Redesigning a minibinder against thioredoxin 1

The binder covered a surface of thioredoxin 1, from Pseudomonadota, made of a tryptophan-bearing loop, the start of the adjoining helix, and neighbouring loop and helical segments. Binding effects were predicted from modelled interfaces, so structures and outcomes alike were computed, not measured.

Target: MAEIISLGTDNFSRVVNHGLDEAVIYFFASWCRPCRTMRPVFDELVLRGLPSGVSFGIVDIGQAPTIAQTYGIRSVPSVGIFRQGKLLAVVPGEVSIDEVLSRVQRALGPQFL

Starting binder, 63 residues: NNYYYLIEIMIESYEKISGGFFSTKEEKSEMIKVLKKSGLPIELADKSSDEIYEILKEILENQ

Predicted starting complex, target first:
């Protein structure tokens, strides 16, 4: 069963900066109409999975705008690709699962697909 | 005070979509709640997505 970590100001640093090697994180807002369309794409990515070193998380930027500010997330929906607390790439907007996978491969290297 | 970055995200996101910020009453209510929690003093419940967008743009222009 695929697992998605719910991230906010109270746990982001502990989980992403100190707990995980690689993470793919979905940034959304509860008021964001296109986020409803993009969420199934993210869920399908999670369901397919990635190599065992990659975790999946979500951040509600309405509840945690300081996380968005810290990493320069300028719009929702967005998918952020992290390694050891560093944001390597951002995939903004409504995109296909193939586009997200391509961007993960570019950011983390082919061995993570 | 701390709502400026949130408003920037809202504006940039809005400009990338058609049909406005929200399509349900629940989405509108959540947007208003988040802005109020962040300290925005303006009543928005009776305003449309386009009206809210223009208000948020003006707030950024006056910061």
């Amino acid at each position: 069963m695929a697992e998605i970590i719910s991230l906010g100001t109270d746990n982001f640093s502990r989980v992403v900066n100190h707990g995980l090697d690689e993470a793919v994180i979905y940034f959304f807002a509860s008021w964001c109409r296109p986020c409803r369309t993009m969420r199934p794409v993210f869920d399908e990515l999670v369901l397919r999975g990635l190599p065992s070193g990659v975790s999946f998380g979500i951040v509600d930027i309405g509840q945690a705008p300081t996380i968005a500010q810290t990493y320069g997330i300028r719009s929702v929906p967005s998918v952020g690709i992290f390694r050891q607390g560093k944001l390597l790439a951002v995939v903004p907007g409504e995109v296909s699962i193939d586009e997200v996978l391509s961007r993960v491969q570019r950011a983390l290297g082919p061995q993570f697909l | 005070n701390n709502y400026y970055y949130l408003i920037e995200i809202m504006i940039e996101s809005y400009e990338k979509i058609s049909g406005g910020f929200f399509s349900t009453k629940e989405e509108k209510s959540e947007m208003i709640k988040v802005l109020k929690k962040s300290g925005l003093p303006i009543e928005l419940a009776d305003k449309s997505s386009d009206e809210i967008y223009e208000i948020l743009k003006e707030i950024l222009e006056n910061q």

The binder's first helix lay along target I61, A68 and I73 to V76, its loop passed target R33, and its second helix faced target S30, W31 and G62. Each round edited the running best, initially the starting binder, and was compared with it.

Round 1. E12D and E27W replaced two glutamates: E12 had rested against target S75, while E27 had touched target W31 and formed a salt bridge with target R36. The complex bearing both edits was predicted to be about as tight as with the running best, and they were dropped. Neither new residue held a lasting contact, and the binder shifted position. New contacts with target I61 and W31 may have offset the losses.

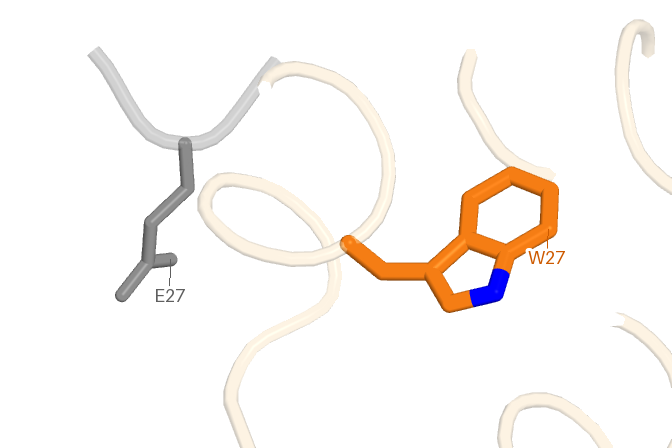
E27W with the old binder overlaid on the new pose, in the close-up colours of gray for old side chains, orange for new and blue for target residues, none being near enough to draw here. Dashes in these pictures mark polar contacts in a single prediction; the text counts only contacts that most of the models share.

Round 2. E30L replaced a second-helix glutamate that had lain against target S30. In summary, the prediction was a large improvement, and the edit was kept. Leucine touched the same serine, while binder I9 gained target V76 and binder I17 gained target P77 and G93, although some hydrogen bonds disappeared. Closer nonpolar packing across the interface may have contributed, but the local contact alone did not explain the gain.

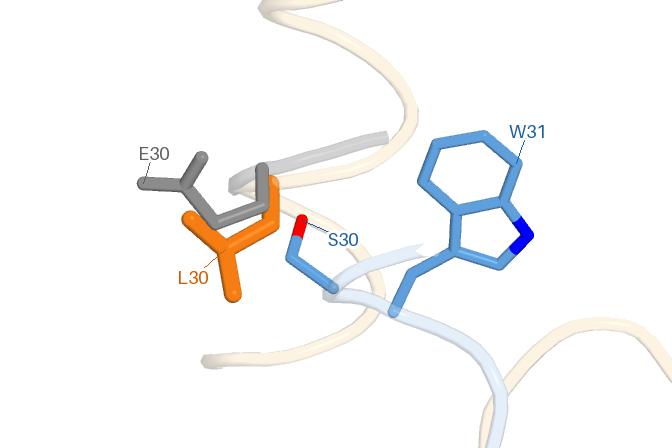
E30L with target S30 and W31.

Round 3. M31L changed a second-helix methionine that had leaned on target W31. Under this edit, predicted binding was far worse, and methionine stayed. Leucine still met the tryptophan, but binder I17 lost target P77 and G93, and binder S18 lost target P34. In this setting, the branched side chain may have seated the binder differently from flexible methionine.

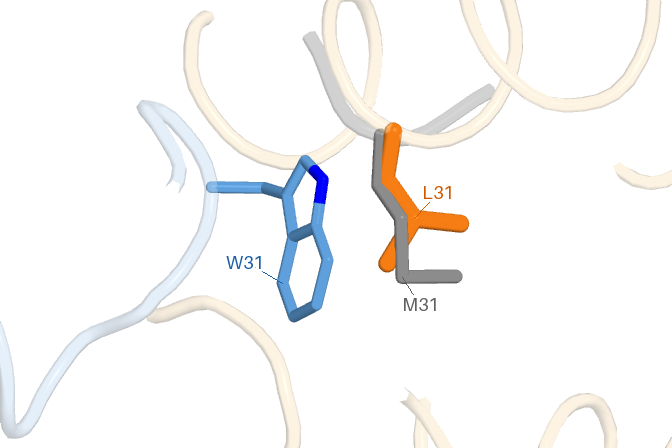
M31L with target W31.

Round 4. M31L was paired with S38Y, further along the second helix; the methionine had touched target W31, whereas the serine had no regular partner. The binder ended up binding worse in the prediction, and the pair was discarded. Leucine retained the tryptophan contact, and tyrosine reached target P65 and hydrogen-bonded to the backbone of target G62. The setback was smaller than with M31L alone, suggesting partial compensation by the tyrosine.

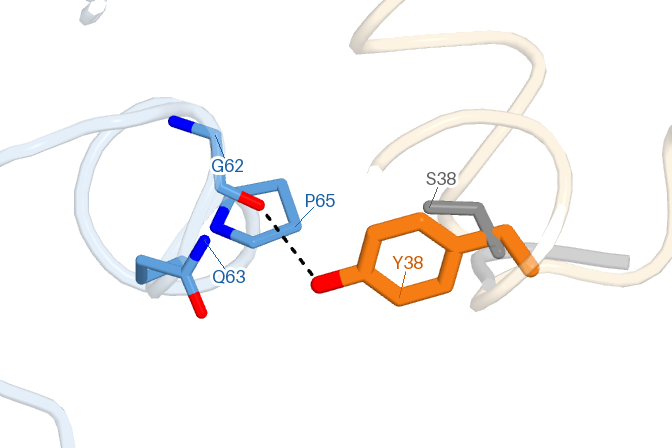
S38Y with target G62, Q63 and P65.

Round 5. G20D, L30D and M31L altered a loop glycine without a stable contact, the leucine beside target S30, and the methionine on target W31. Together they likely made a looser binder than the running best, and were not retained. Binder D20 formed a salt bridge with target R33, D30 hydrogen-bonded to target S30, and L31 stayed on target W31. However, binder V34 lost target W31 and G62, which may have outweighed the polar gains.

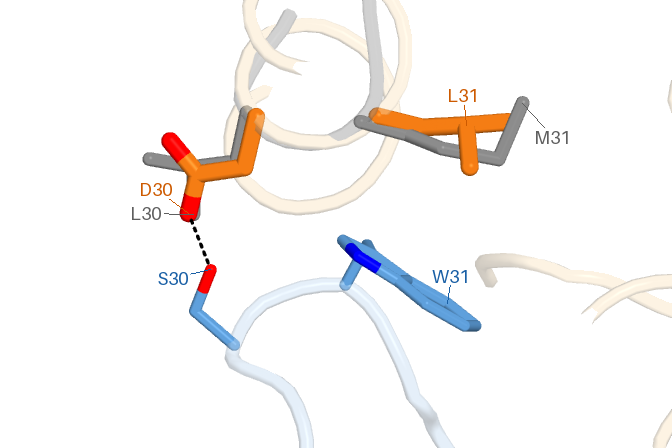
L30D and M31L with target S30 and W31.

Round 6. I17S, L30D and V34D removed three nonpolar side chains: I17 had touched target P34, P77 and G93, L30 target S30, and V34 target W31 and G62. Their predicted effect was to strengthen binding, and all were carried forward. The new serine kept only target P34, but binder D30 hydrogen-bonded to target S30 and binder D34 to target W31. Aspartate can accept a hydrogen bond from the tryptophan ring's NH, which perhaps compensated for placing it near negatively charged target D60. No single edit could be credited.

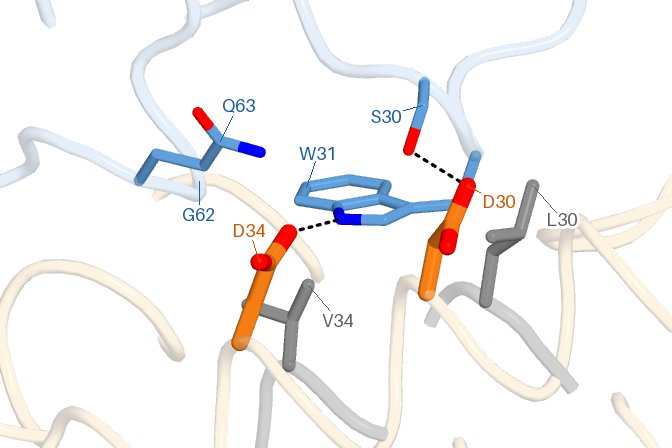
V34D and L30D with target S30, W31, G62 and Q63.

Round 7. G19Y and G20W replaced loop glycines that had grazed target R33, while D34L removed the aspartate bonded to target W31 and close to target G62 and D60. The resulting complex was predicted to be far looser, so the running best stood. The tyrosine found no lasting partner, the new tryptophan lay against target R33, and leucine kept only target G62. Losing the hydrogen bond, reducing loop flexibility, or both could have been responsible.

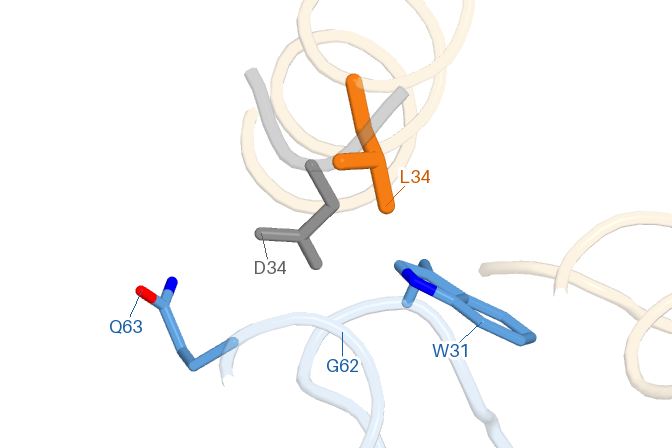
D34L with target W31, G62 and Q63.

Round 8. E8K, S17G and D34V changed the residues that had, respectively, formed a salt bridge with target R74, touched target P34, and hydrogen-bonded to target W31. The predicted verdict was a large setback, and none was kept. Lysine only brushed the arginine, glycine had no steady partner, and valine retained just target G62. Each edit gave up an interaction, and glycine also tends to destabilize helices, so the cost may have been shared.

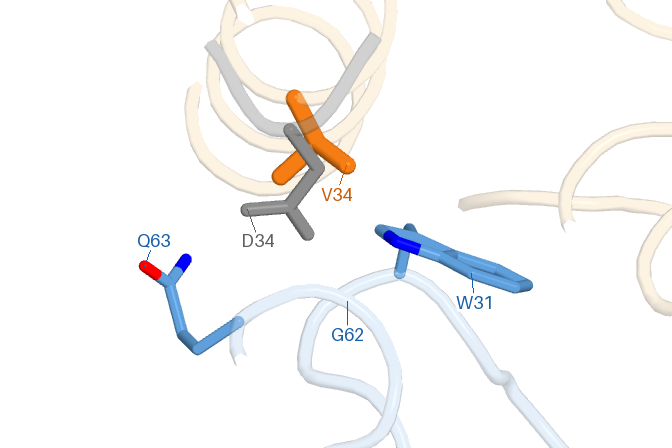
D34V with target W31, G62 and Q63.

Round 9. M10T, E27R and D34L replaced the first-helix methionine on target W31, the glutamate paired with target R36, and the aspartate bonded to target W31. Under these edits, computed binding was worse, and they were abandoned. Threonine hydrogen-bonded to the tryptophan, and leucine touched it and target G62. Binder R27 reached target S30 but brought positive charge near target R36, a plausible penalty alongside the loss of the aspartate.

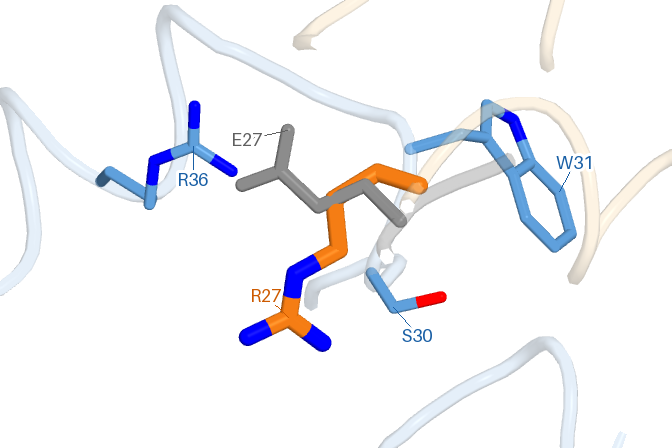
E27R with target S30, W31 and R36.

Round 10. G20D and M31L changed the glycine skimming target R33 and the methionine against target W31. The binder came out binding better in the model, and both edits were adopted. Binder D20 formed a salt bridge with target R33, L31 kept target W31, and F21 gained it. This design differed from that of round 5 only by I17S and V34D, suggesting that the value of the pair depended on its surroundings.

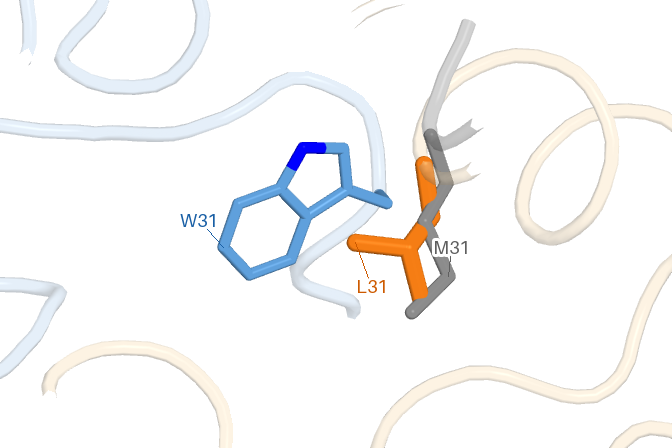
M31L with target W31.

Round 11. I9H and S17V edited the first helix, where I9 had nestled among target I61, R74, S75 and V76, and S17 had only just reached target P34. They likely made a much looser binder and were set aside. Histidine hydrogen-bonded to the backbone of target I73 and S75 but lost target V76; valine rested on target P34, and binder D20 lost its salt bridge. Burying a polar ring at a largely nonpolar site may have cost more than the new bonds returned.

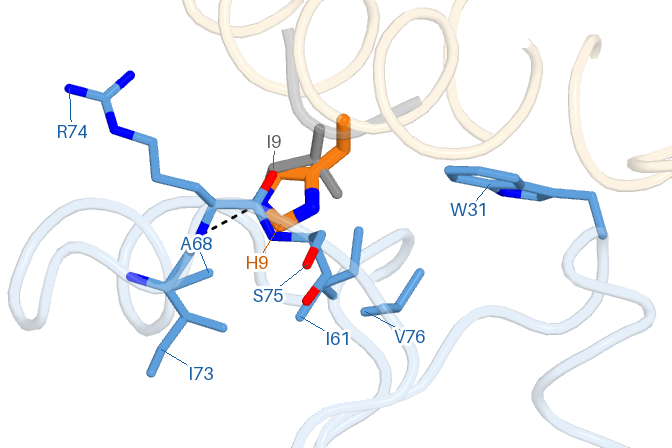
I9H with target W31, I61, A68 and I73 to V76.

Round 12. K16R replaced a first-helix lysine that had hydrogen-bonded to target S75. The edit was predicted to leave binding essentially as it was, so lysine remained. Arginine lay against target P92 instead, apparently trading one modest interaction for another while preserving the charge.

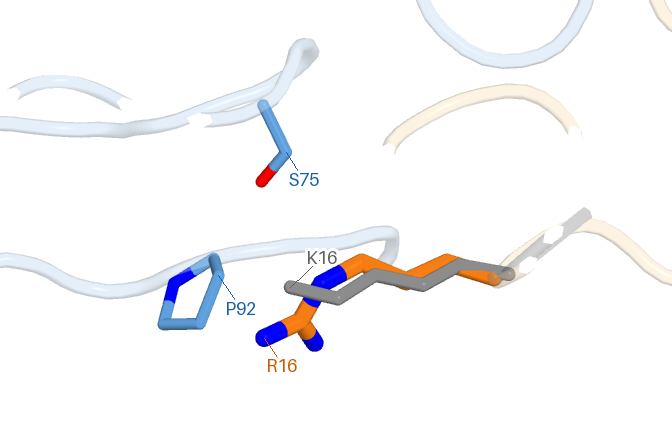
K16R with target S75 and P92.

Round 13. E8K and L31Q changed a glutamate now only glancing off target R74 and the leucine on target W31. The complex with this pair was expected to be far looser, and the running best was unchanged. Both new residues kept similar contacts, but binder I9 lost target V76 and binder D30 lost target W31. A polar amide may have covered the tryptophan poorly, and lysine placed like charge near the arginine; these effects were not separated.

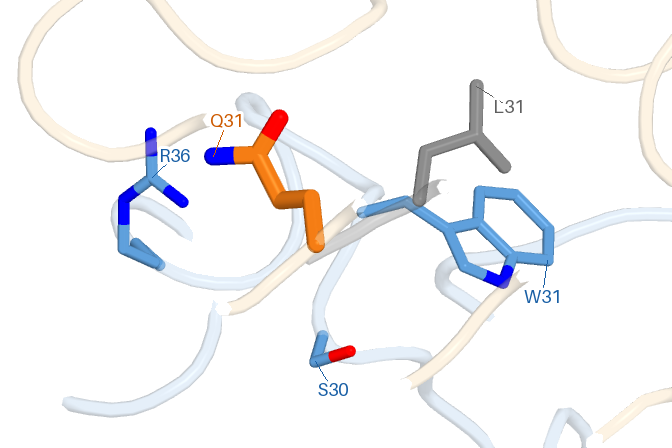
L31Q with target S30, W31 and R36, the old binder overlaid on the new pose.

Round 14. I9M and D30R replaced the isoleucine among target I61, R74, S75 and V76, and the aspartate that had touched target W31 and hydrogen-bonded to target S30. The prediction amounted to a neutral change, and neither was taken forward. Methionine exchanged target V76 for target A68 and I73, while arginine touched both of the aspartate's partners without the hydrogen bond. Either both were tolerated or their effects cancelled.

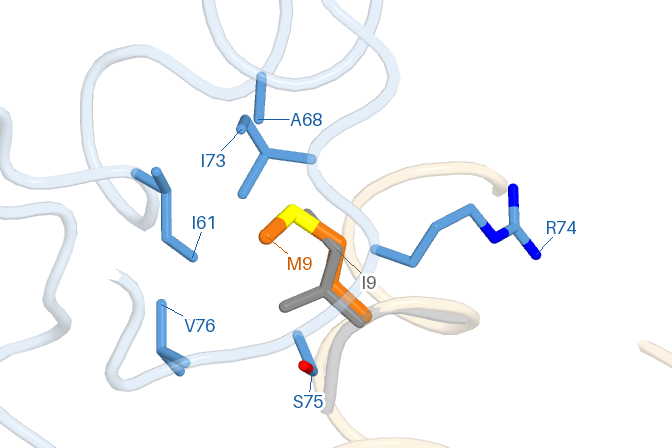
I9M with target I61, A68 and I73 to V76.

Round 15. F21L and E27L changed the loop phenylalanine against target W31, C32 and P34, and the glutamate touching target W31 and forming salt bridges with target R33 and R36. Under the pair, predicted binding was better, and both were kept. Binder L21 preserved those contacts and the backbone hydrogen bond to target R33, L27 lay against target W31 and R33, and binder D34 gained a hydrogen bond to target Q63. Nonpolar cover around the tryptophan may have been worth more than the salt bridges.

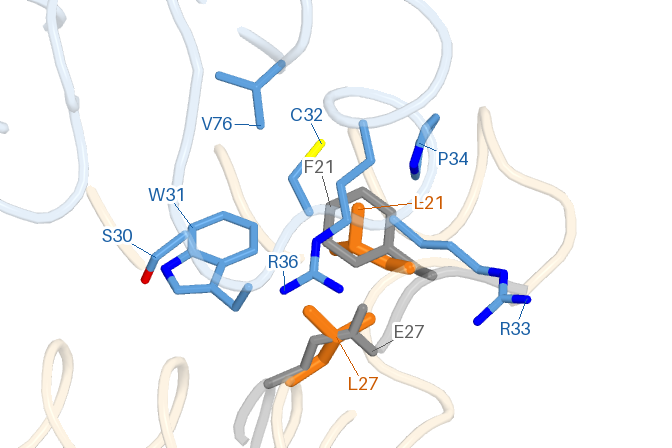
F21L and E27L with target S30 to P34, R36 and V76.

Round 16. L6A and D30E altered a first-helix leucine in faint contact with target W31, I61 and G62, and the aspartate against target S30 and W31. The binder ended up with weaker predicted binding, and both were rejected. Alanine merely grazed target P65, glutamate kept both partners and added a hydrogen bond to target S30, and binder E12 lost target S75. The shorter side chain at binder position 6 may have left a gap, but the contacts did not settle the cause.

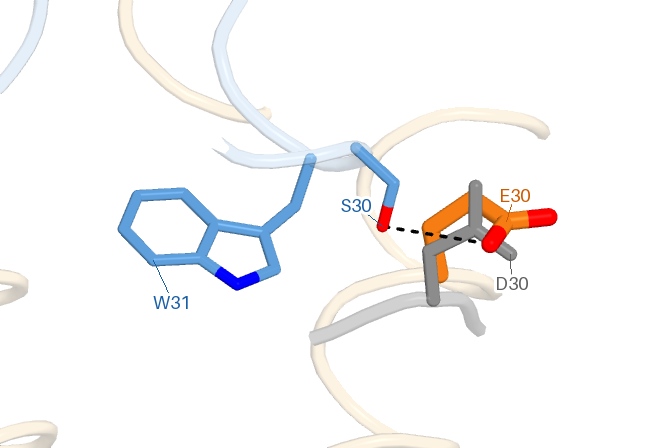
D30E with target S30 and W31.

The best design overall came from round 15. It carried I17S, G20D, F21L, E27L, E30D, M31L and V34D, and was predicted to bind far better than the start, with a confidently modelled interface.

Final binder: NNYYYLIEIMIESYEKSSGDLFSTKELKSDLIKDLKKSGLPIELADKSSDEIYEILKEILENQ

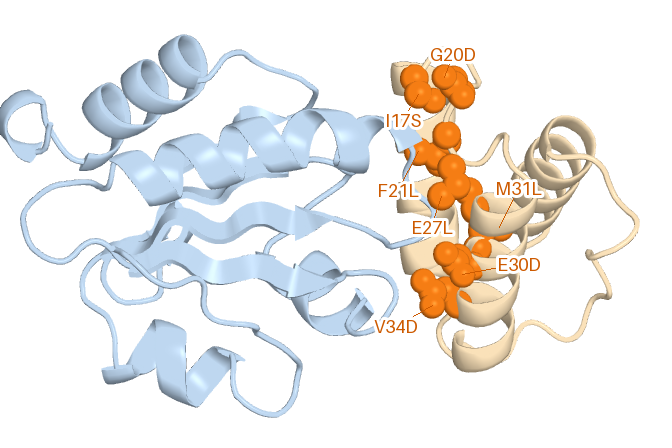
The whole final complex, with the target pale blue, the binder pale orange, and side chains differing from the start as orange spheres.

The predictions favored a binder that surrounded target W31 with nonpolar side chains at positions 10, 21, 27 and 31, although leucine at 31 depended on its setting. They also favored an aspartate at binder 34, hydrogen-bonded to target W31 and Q63, and another at binder 20, paired with target R33. Binder position 30 appeared to accept varied chemistry, though leucine clearly outperformed glutamate. Along the first helix, the favored design had a nonpolar residue at 9 against target I61 and V76, tyrosine at 5 and serine at 13 bonded to the target backbone, and glutamate at 8 facing target R74.

The predictions argued against positive charge at binder 8 or 27, histidine at 9, glutamine at 31, bulky rings at 19 and 20, and nonpolar replacements for the aspartate at 34. Each of these was tested only alongside other edits, so the cautions apply most firmly to the combinations tried.